Designing a minibinder for a halobacterial output domain

The binder covers a surface of acidic helices, hydrophobic patches, an exposed loop and a strand edge on the target, a halobacterial output domain-containing protein from Natrinema.

Target sequence: MNTDADQITIDATSSPSESIVMEIAKRDNTSPFEMQPLYEVIDPEALDTLFKRGMKGDVMFEYAGYEVTVTGSTSNEILLSGADGE

Starting binder, 93 residues: QRRSSYGWVRVNVDLDDPSLTDEQRRAAAILNAGIISDDPLRIVRRLLRILDKANGLKESEELRRAAYELLREKGLEAVIEYLRRNFGPREAQ

Predicted complex (target, then binder):
């Protein structure tokens, strides 16, 4: 309920890679197809595979002007921090 | 913990965790090594899934086939341009 707008929770069957692209596109008020392709920064299939089934751990990378952290637990959490948006 | 040397990817996963599948261990290794698959078919499939989420447009076999043929004939940038022009925000034109 009081989760900051910078953090989103996705269920374990949702694709982190797709969710990251969609959320950033929404925040930047732009099209996912006009953004830097995610595969230029990180392997999206590897990211999605790693976070299946509530994997414990996290992955951090920079993408599209954000610091992106994906954290696995019983659900997956995506944190978008404005790495250079200041 | 392991760091990828590519793209400043940081991966914090216990690779000795017995609950990980072999598939997950391979995925962690790929991320740690900074390896990115450039399989264009997988990329286009993912773009079509994003289109479905963004616009509610159901992916169809005809759209998928047309996108794959365009990929083969003109490359990935042409597919992205096609999707942007035909299924993206009109302001982008």
């Amino acid at each position: 309920m009081n989760t900051d707008a910078d953090q989103i929770t996705i269920d374990a069957t949702s694709s982190p890679s797709e969710s990251i692209v969609m959320e950033i596109a929404k925040r930047d008020n732009t099209s996912p197809f006009e953004m830097q392709p995610l595969y230029e920064v990180i392997d999206p299939e590897a990211l999605d595979t790693l976070f299946k089934r509530g994997m414990k751990g996290d992955v951090m990378f920079e993408y599209a002007g954000y610091e992106v952290t994906v954290t696995g637990s019983t659900s997956n959490e995506i944190l978008l921090s404005g790495a250079d948006g200041e | 913990q392991r760091r990828s040397s590519y793209g400043w990817v940081r991966v914090n996963v216990d690779l000795d965790d017995p609950s990980l599948t072999d598939e997950q261990r391979r995925a962690a290794a790929i991320l740690n090594a900074g390896i990115i698959s450039d399989d264009p078919l997988r990329i286009v499939r993912r773009l079509l899934r994003i289109l479905d989420k963004a616009n509610g447009l159901k992916e169809s076999e005809e759209l998928r086939r047309a996108a794959y043929e365009l990929l083969r004939e003109k490359g990935l940038e042409a597919v992205i341009e096609y999707l942007r022009r035909n299924f993206g925000p009109r302001e982008a034109q």

Every structure and every verdict on binding here comes from computation, not from measurement.

In the starting model, the binder's first strand pairs with target Asp58 and Met60, and its helix 1 lies over target Ala46, Thr49 and Leu50. Helix 2 runs past target Glu45, Glu18 and Met22, while helix 4 meets target Phe33. Mutations always belong to the binder. Each variant is compared with its parent, the best design so far, which is kept unless a replacement is named.

Variant 1. Binder Asn12 hydrogen-bonds to target Asp58, and binder Leu31 rests against target Ile42, Ala46 and Leu50. With N12D and L31W, would the predicted complex be more or less stable? Result: Far less stable. No reliable binding arrangement emerges. Tryptophan may be too bulky for this patch, and aspartate may repel target Asp58, but the two effects are not separated.

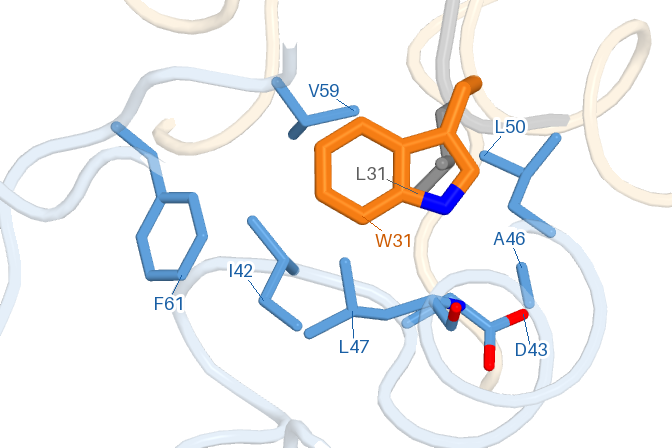
L31W near target Ile42, Ala46 and Leu50, with the old side chain gray, the new one orange and target residues blue. These views use one predicted model apiece and draw its polar contacts as dashes; the description keeps to bonds found in a majority of the models.

Variant 2. Binder Ile50 in helix 2 touches target Glu18, Val21 and Pro32, while binder Arg84 in helix 4 touches target Phe33 and Glu34. Do I50F and R84L improve predicted binding? Result: No, it stays about the same. The binder shifts, neither new residue keeps a consistent contact, and binder Ile36 loses its packing. The contacts do not explain the tie.

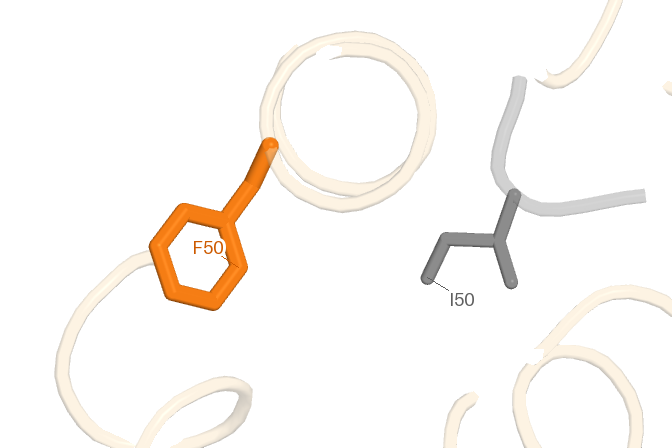
I50F, with the old binder superimposed on the new pose and no target residue near enough to draw.

Variant 3. Binder Ile43 in helix 2 leans on target Tyr39. Compared with the parent, does the I43L version have improved predicted binding? Result: No, it is on a par. Leucine keeps that contact and adds target Pro44, while other contacts come and go. The two similarly sized hydrophobic side chains seem interchangeable here.

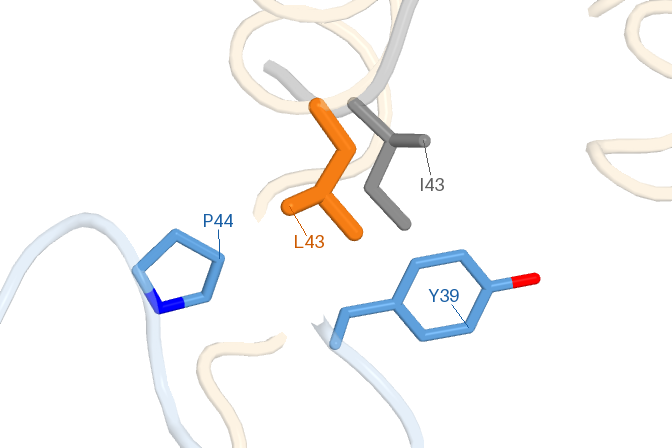
I43L beside target Tyr39 and Pro44.

Variant 4. Binder Ile50 sits against target Glu18, Val21 and Pro32, while binder Ile80 in helix 4 has no lasting contact. Any predicted binding penalty from I50L and I80R? Result: None; it is a bonus, and this becomes the parent. Leucine touches target Glu18, Val21, Met22 and Phe33. Arginine hydrogen-bonds to the backbone of target Phe33 and Met35 and lies against Pro37. Either a better hydrophobic fit or the new hydrogen bonds could account for the gain.

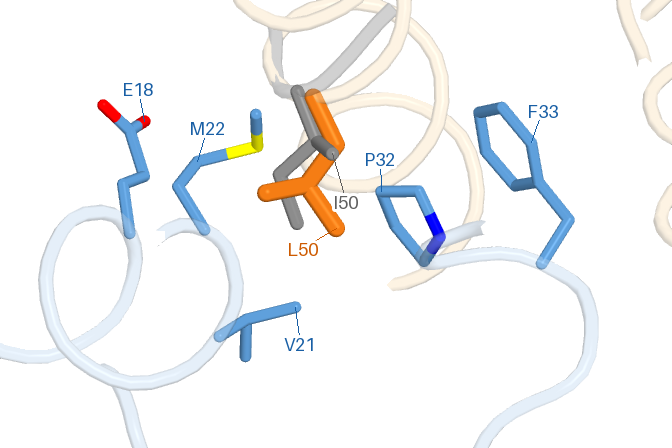
I50L among target Glu18, Val21, Met22, Pro32 and Phe33.

Variant 5. Binder Asn12 pairs with target Asp58, and binder Ser37, in a loop, makes a backbone hydrogen bond to target Asp43. Is binding expected to be better or worse after N12D and S37T? Result: Neither, it should be similar. Aspartate keeps the backbone pairing but trades a hydrogen bond for a like-charge encounter, while threonine adds a bond to target Asp43. These effects may cancel. The tolerance of N12D here casts suspicion on L31W in variant 1.

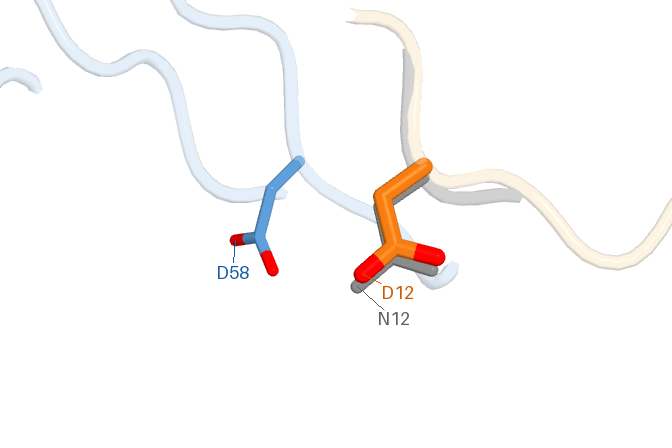
N12D opposite target Asp58.

Variant 6. Binder Asn55 in helix 2 makes no consistent contact with the target. Can the N55Y variant out-bind the parent in the model? Result: No, it ties. Tyrosine hydrogen-bonds to target Ser31 and touches Phe33, while binder Ile36 loses contact with target Asp43. Added contacts need not bring a net benefit.

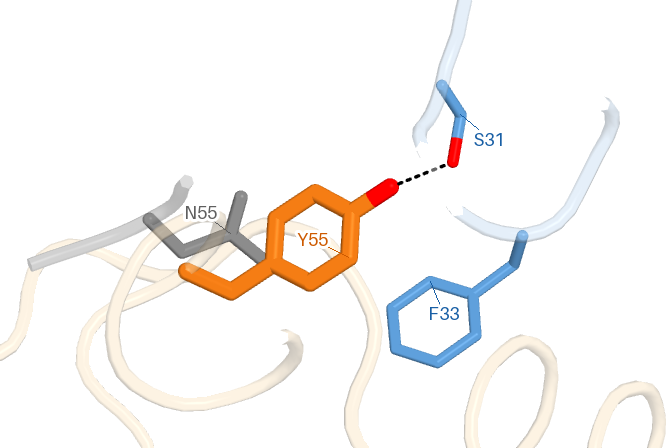
N55Y near target Ser31 and Phe33.

Variant 7. Binder loop residue Ile36 touches target Tyr39, Val41, Ile42 and Asp43, and binder Leu83 in helix 4 meets target Phe33. With I36V and L83V, would the modelled complex be more or less stable? Result: Less stable. Binder Val36 reaches only target Tyr39, binder Val83 loses its hold, and binder Ser37 gives up its backbone hydrogen bond. Valine is probably too short at one or both sites.

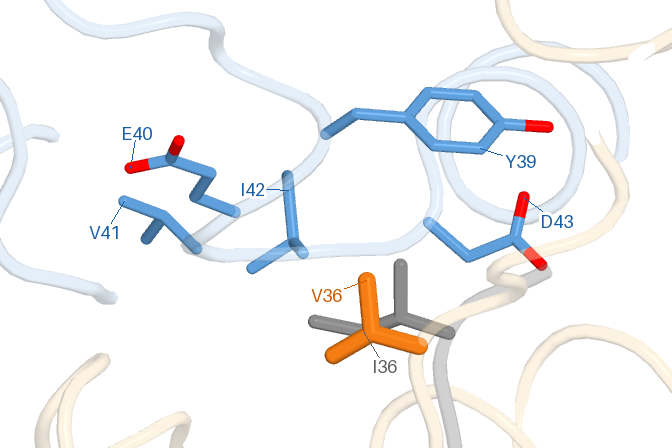
I36V beside the target stretch from Tyr39 to Asp43.

Variant 8. Binder loop residue Leu20 touches target Met55, and binder Ala27 in helix 1 nestles against target Ala46, Thr49 and Leu50. Do L20Q and A27G raise predicted affinity? Result: No, it falls. Glutamine only grazes target Met55, and glycine scarcely reaches target Ala46. Both mutations reduce hydrophobic contact, and glycine may also loosen the helix, so either could be responsible.

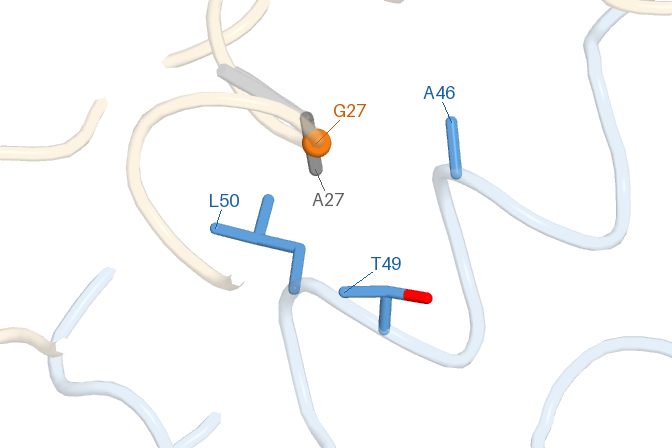
A27G facing target Ala46, Thr49 and Leu50.

Variant 9. Binder Arg46 in helix 2 hydrogen-bonds to target Ser17, touches Pro44 and forms a salt bridge with Asp48. Does the R46W version improve on the parent's computed binding? Result: Yes, it improves, and this becomes the parent. Tryptophan keeps a bond to target Ser17 and fits against Val21, Leu38, Tyr39 and Pro44, while binder Arg49 takes over the salt bridge. The large indole ring apparently fills a hydrophobic pocket that arginine leaves underused.

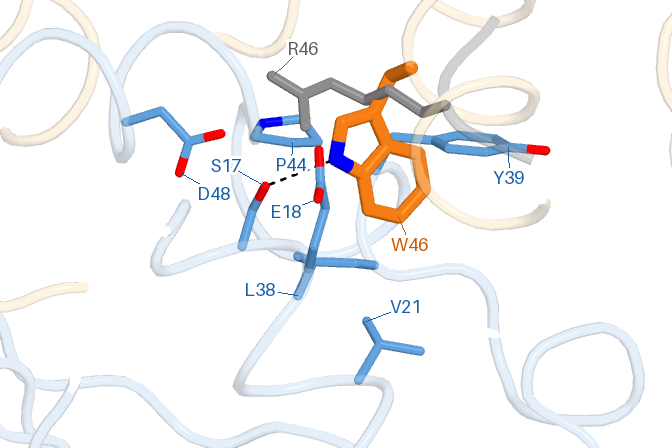
R46W among target Ser17, Val21, Leu38, Tyr39, Pro44 and Asp48.

Variant 10. Binder Ile30 in helix 1 touches target Ala46, and binder Leu51 in helix 2 touches target Phe33. Any modelled binding penalty from I30M and L51A? Result: None, and no bonus either. Methionine contacts target Asp43 instead, and alanine still reaches target Phe33. Both positions seem tolerant, although opposing effects could be hidden.

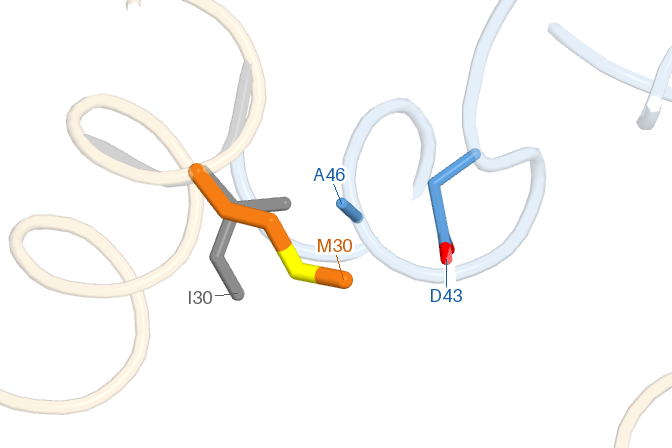
I30M near target Asp43 and Ala46.

Variant 11. Binder Ile36 lies along target Tyr39, Val41, Ile42 and Asp43, while binder Trp46 occupies the pocket beside target Ser17. Is predicted binding better or worse after I36M and W46Q? Result: Worse. Methionine touches target Glu40, Val41 and Ile42, but glutamine retains only target Pro44, and binder Arg49 loses its bridge to target Asp48. Emptying the pocket is the likeliest cause, though I36M may contribute.

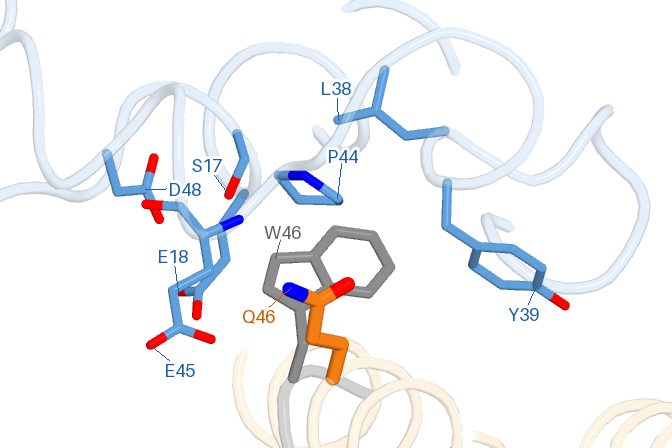
W46Q near target Ser17, Leu38, Tyr39 and Pro44.

Variant 12. Binder Leu50 contacts target Glu18, Val21, Met22, Pro32 and Phe33, while binder Arg80 bonds to the target Phe33 backbone and touches Pro37. Can a variant with L50R and R80W beat the parent's predicted affinity? Result: No, it falls far short. The new tryptophan finds target Phe33, Pro37 and Tyr39, but the new arginine keeps only target Val21, and binder Trp46 loses part of its packing. Placing a charge on the hydrophobic patch probably disrupts the fit, although neither mutation is isolated.

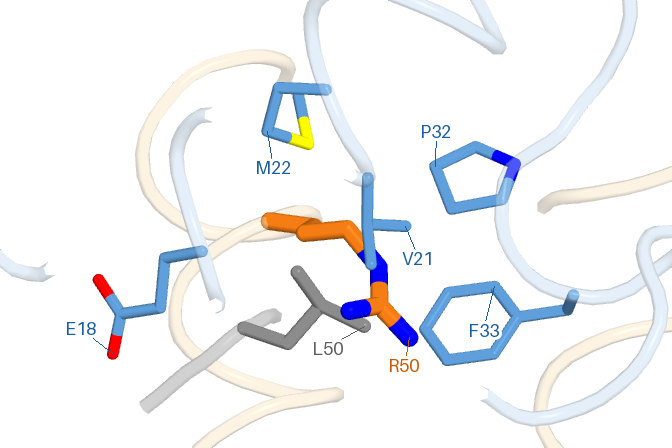
L50R facing target Glu18, Val21, Met22, Pro32 and Phe33.

Variant 13. Binder Leu50 again starts on the patch around target Val21, Met22 and Phe33. With L50F alone, would the computed complex be more or less stable? Result: Less stable. Phenylalanine touches the same residues as leucine, yet binder Leu31 and Ile36 lose contacts elsewhere. The rigid ring may nudge the binder out of position. Together with the tie in variant 2, this suggests that leucine fits better than either phenylalanine or isoleucine.

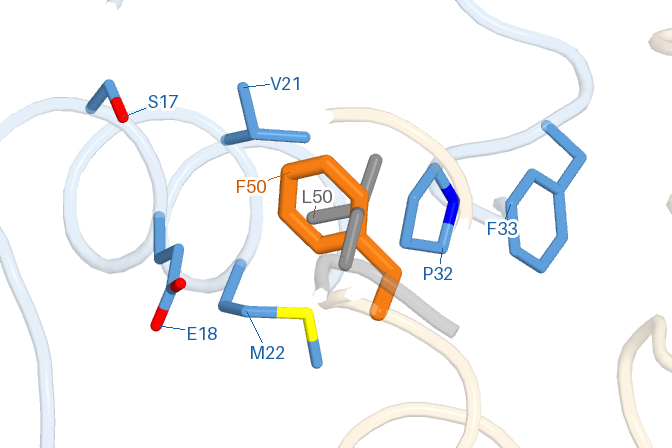
L50F among target Glu18, Val21, Met22, Pro32 and Phe33.

Variant 14. Binder Gln24 in helix 1 hydrogen-bonds to the backbone of target Leu50 and Lys52, and binder Leu83 rests on target Phe33. Do Q24F and L83R strengthen predicted binding? Result: No, it is far worse. The binder cannot be placed with confidence, so its new contacts are unknown. Phenylalanine cannot replace glutamine's hydrogen bonds, and arginine brings charge to a hydrophobic contact; either might do the damage.

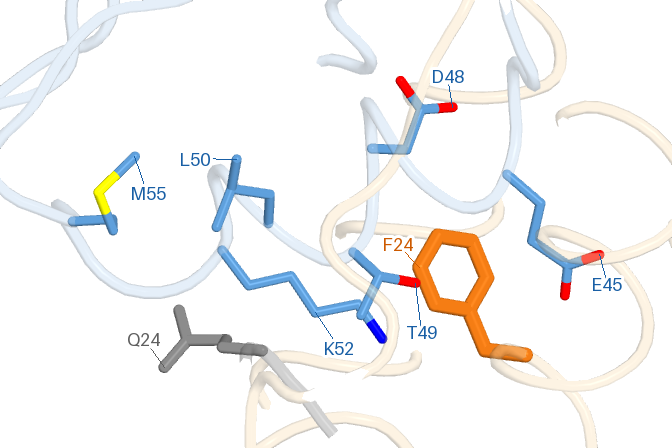
Q24F, superimposed on the earlier design's pose, near target Thr49, Leu50, Lys52 and Met55.

Variant 15. Binder Ser37 bonds through its backbone to target Asp43, and binder Arg80 engages the target Phe33 backbone and Pro37. Compared with the parent, does the version with S37D and R80I have improved modelled binding? Result: No, it is on a par. Aspartate keeps the backbone bond, while isoleucine merely brushes target Tyr39. The arginine therefore looks dispensable, hinting that I50L matters more in variant 4.

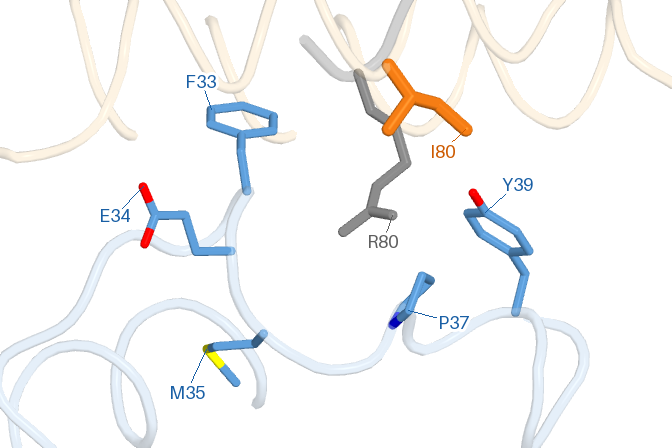
R80I near target Phe33, Met35, Pro37 and Tyr39.

Variant 16. Binder Lys53 in helix 2 lies against target Glu18 and Met22, while binder Ala66 in helix 3 has no regular target partner. Any predicted binding penalty from K53R and A66R? Result: None; it is a bonus, and this becomes the parent. Binder Arg53 forms a salt bridge with target Glu18 and a hydrogen bond with Ser19, although some contacts elsewhere lapse. Its branched, charged tip plausibly explains the gain. Binder Arg66 finds no steady partner, but its charge could help attract the acidic target.

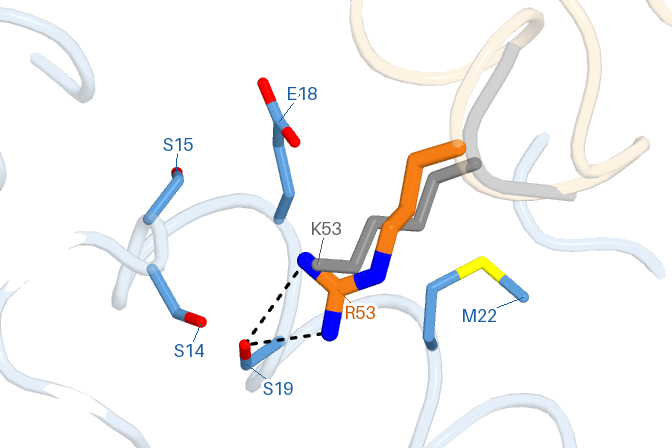
K53R beside target Glu18, Ser19 and Met22.

Variant 17. Binder Arg10 pairs backbone to backbone with target Met60, and binder loop residue Phe87 covers target Ser31, Pro32 and Phe33. Is binding expected to be better or worse after R10N and F87M? Result: Neither, it should be similar. Asparagine preserves the pairing, and methionine still touches target Pro32 and Phe33. The backbone bond presumably depends little on the side chain, and methionine seems an adequate hydrophobic substitute.

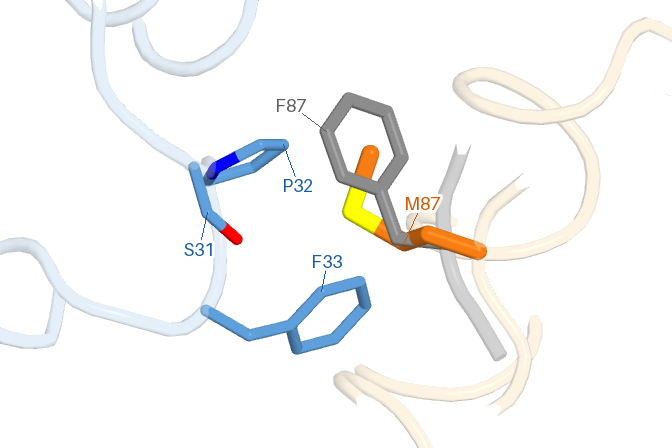
F87M next to target Ser31, Pro32 and Phe33.

Variant 18. Binder Trp46 bonds to target Ser17 and touches Val21, Leu38, Tyr39 and Pro44. Can the W46Y variant out-bind the parent in the model? Result: No, it falls short. Tyrosine bonds to the target Ser17 backbone and keeps Pro44, but misses Val21, Leu38 and Tyr39. Being aromatic is apparently not enough without the breadth of tryptophan's fused rings.

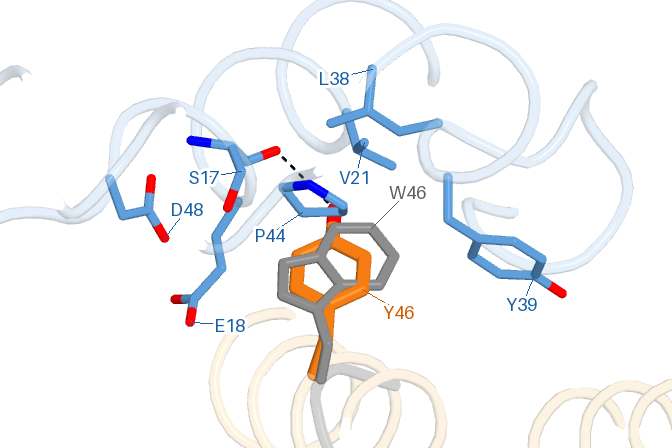
W46Y among target Ser17, Val21, Leu38, Tyr39 and Pro44.

The best design is variant 16, which carries R46W, I50L, K53R, A66R and I80R. It has a confidently modelled interface and is predicted to bind far better than the starting binder.

Final sequence: QRRSSYGWVRVNVDLDDPSLTDEQRRAAAILNAGIISDDPLRIVRWLLRLLDRANGLKESEELRRRAYELLREKGLEAVREYLRRNFGPREAQ

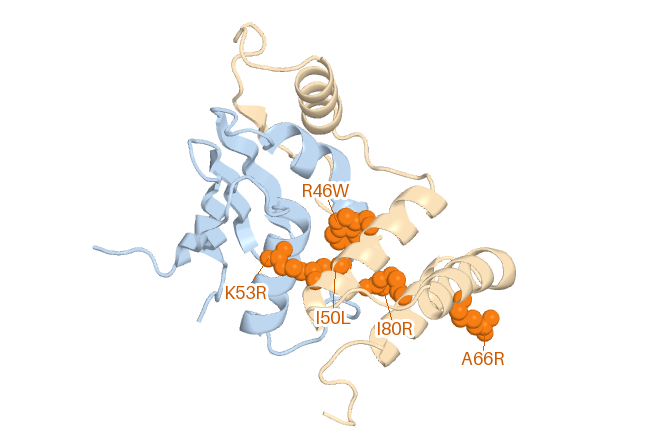
The final complex, with the target pale blue, the binder pale orange and side chains that differ from the start as orange spheres.

The predictions favor a binder whose helix 2 fits the target's hydrophobic surface closely and offers positive charge to the acids around it. That means tryptophan at binder position 46 for the pocket lined by target Val21, Leu38, Tyr39 and Pro44, and leucine at binder position 50 for the patch reaching target Phe33. Arginine at binder position 53 appears to suit target Glu18, though its gain is shared with A66R.

On the less direct evidence of paired mutations, the predictions also favor keeping binder Gln24 for its hydrogen bonds to the target backbone, Ala27 for a snug fit, and Leu31, Ile36 and Leu83 for aliphatic packing. Binder positions 10, 12, 30, 37, 43, 51, 55, 80 and 87 seem more forgiving. The changes the predictions disfavor are smaller side chains at binder position 46, a ring or a positive charge at 50, and probably bulky aromatics at 24 or 31 and trimmed side chains at 27, 36 or 83.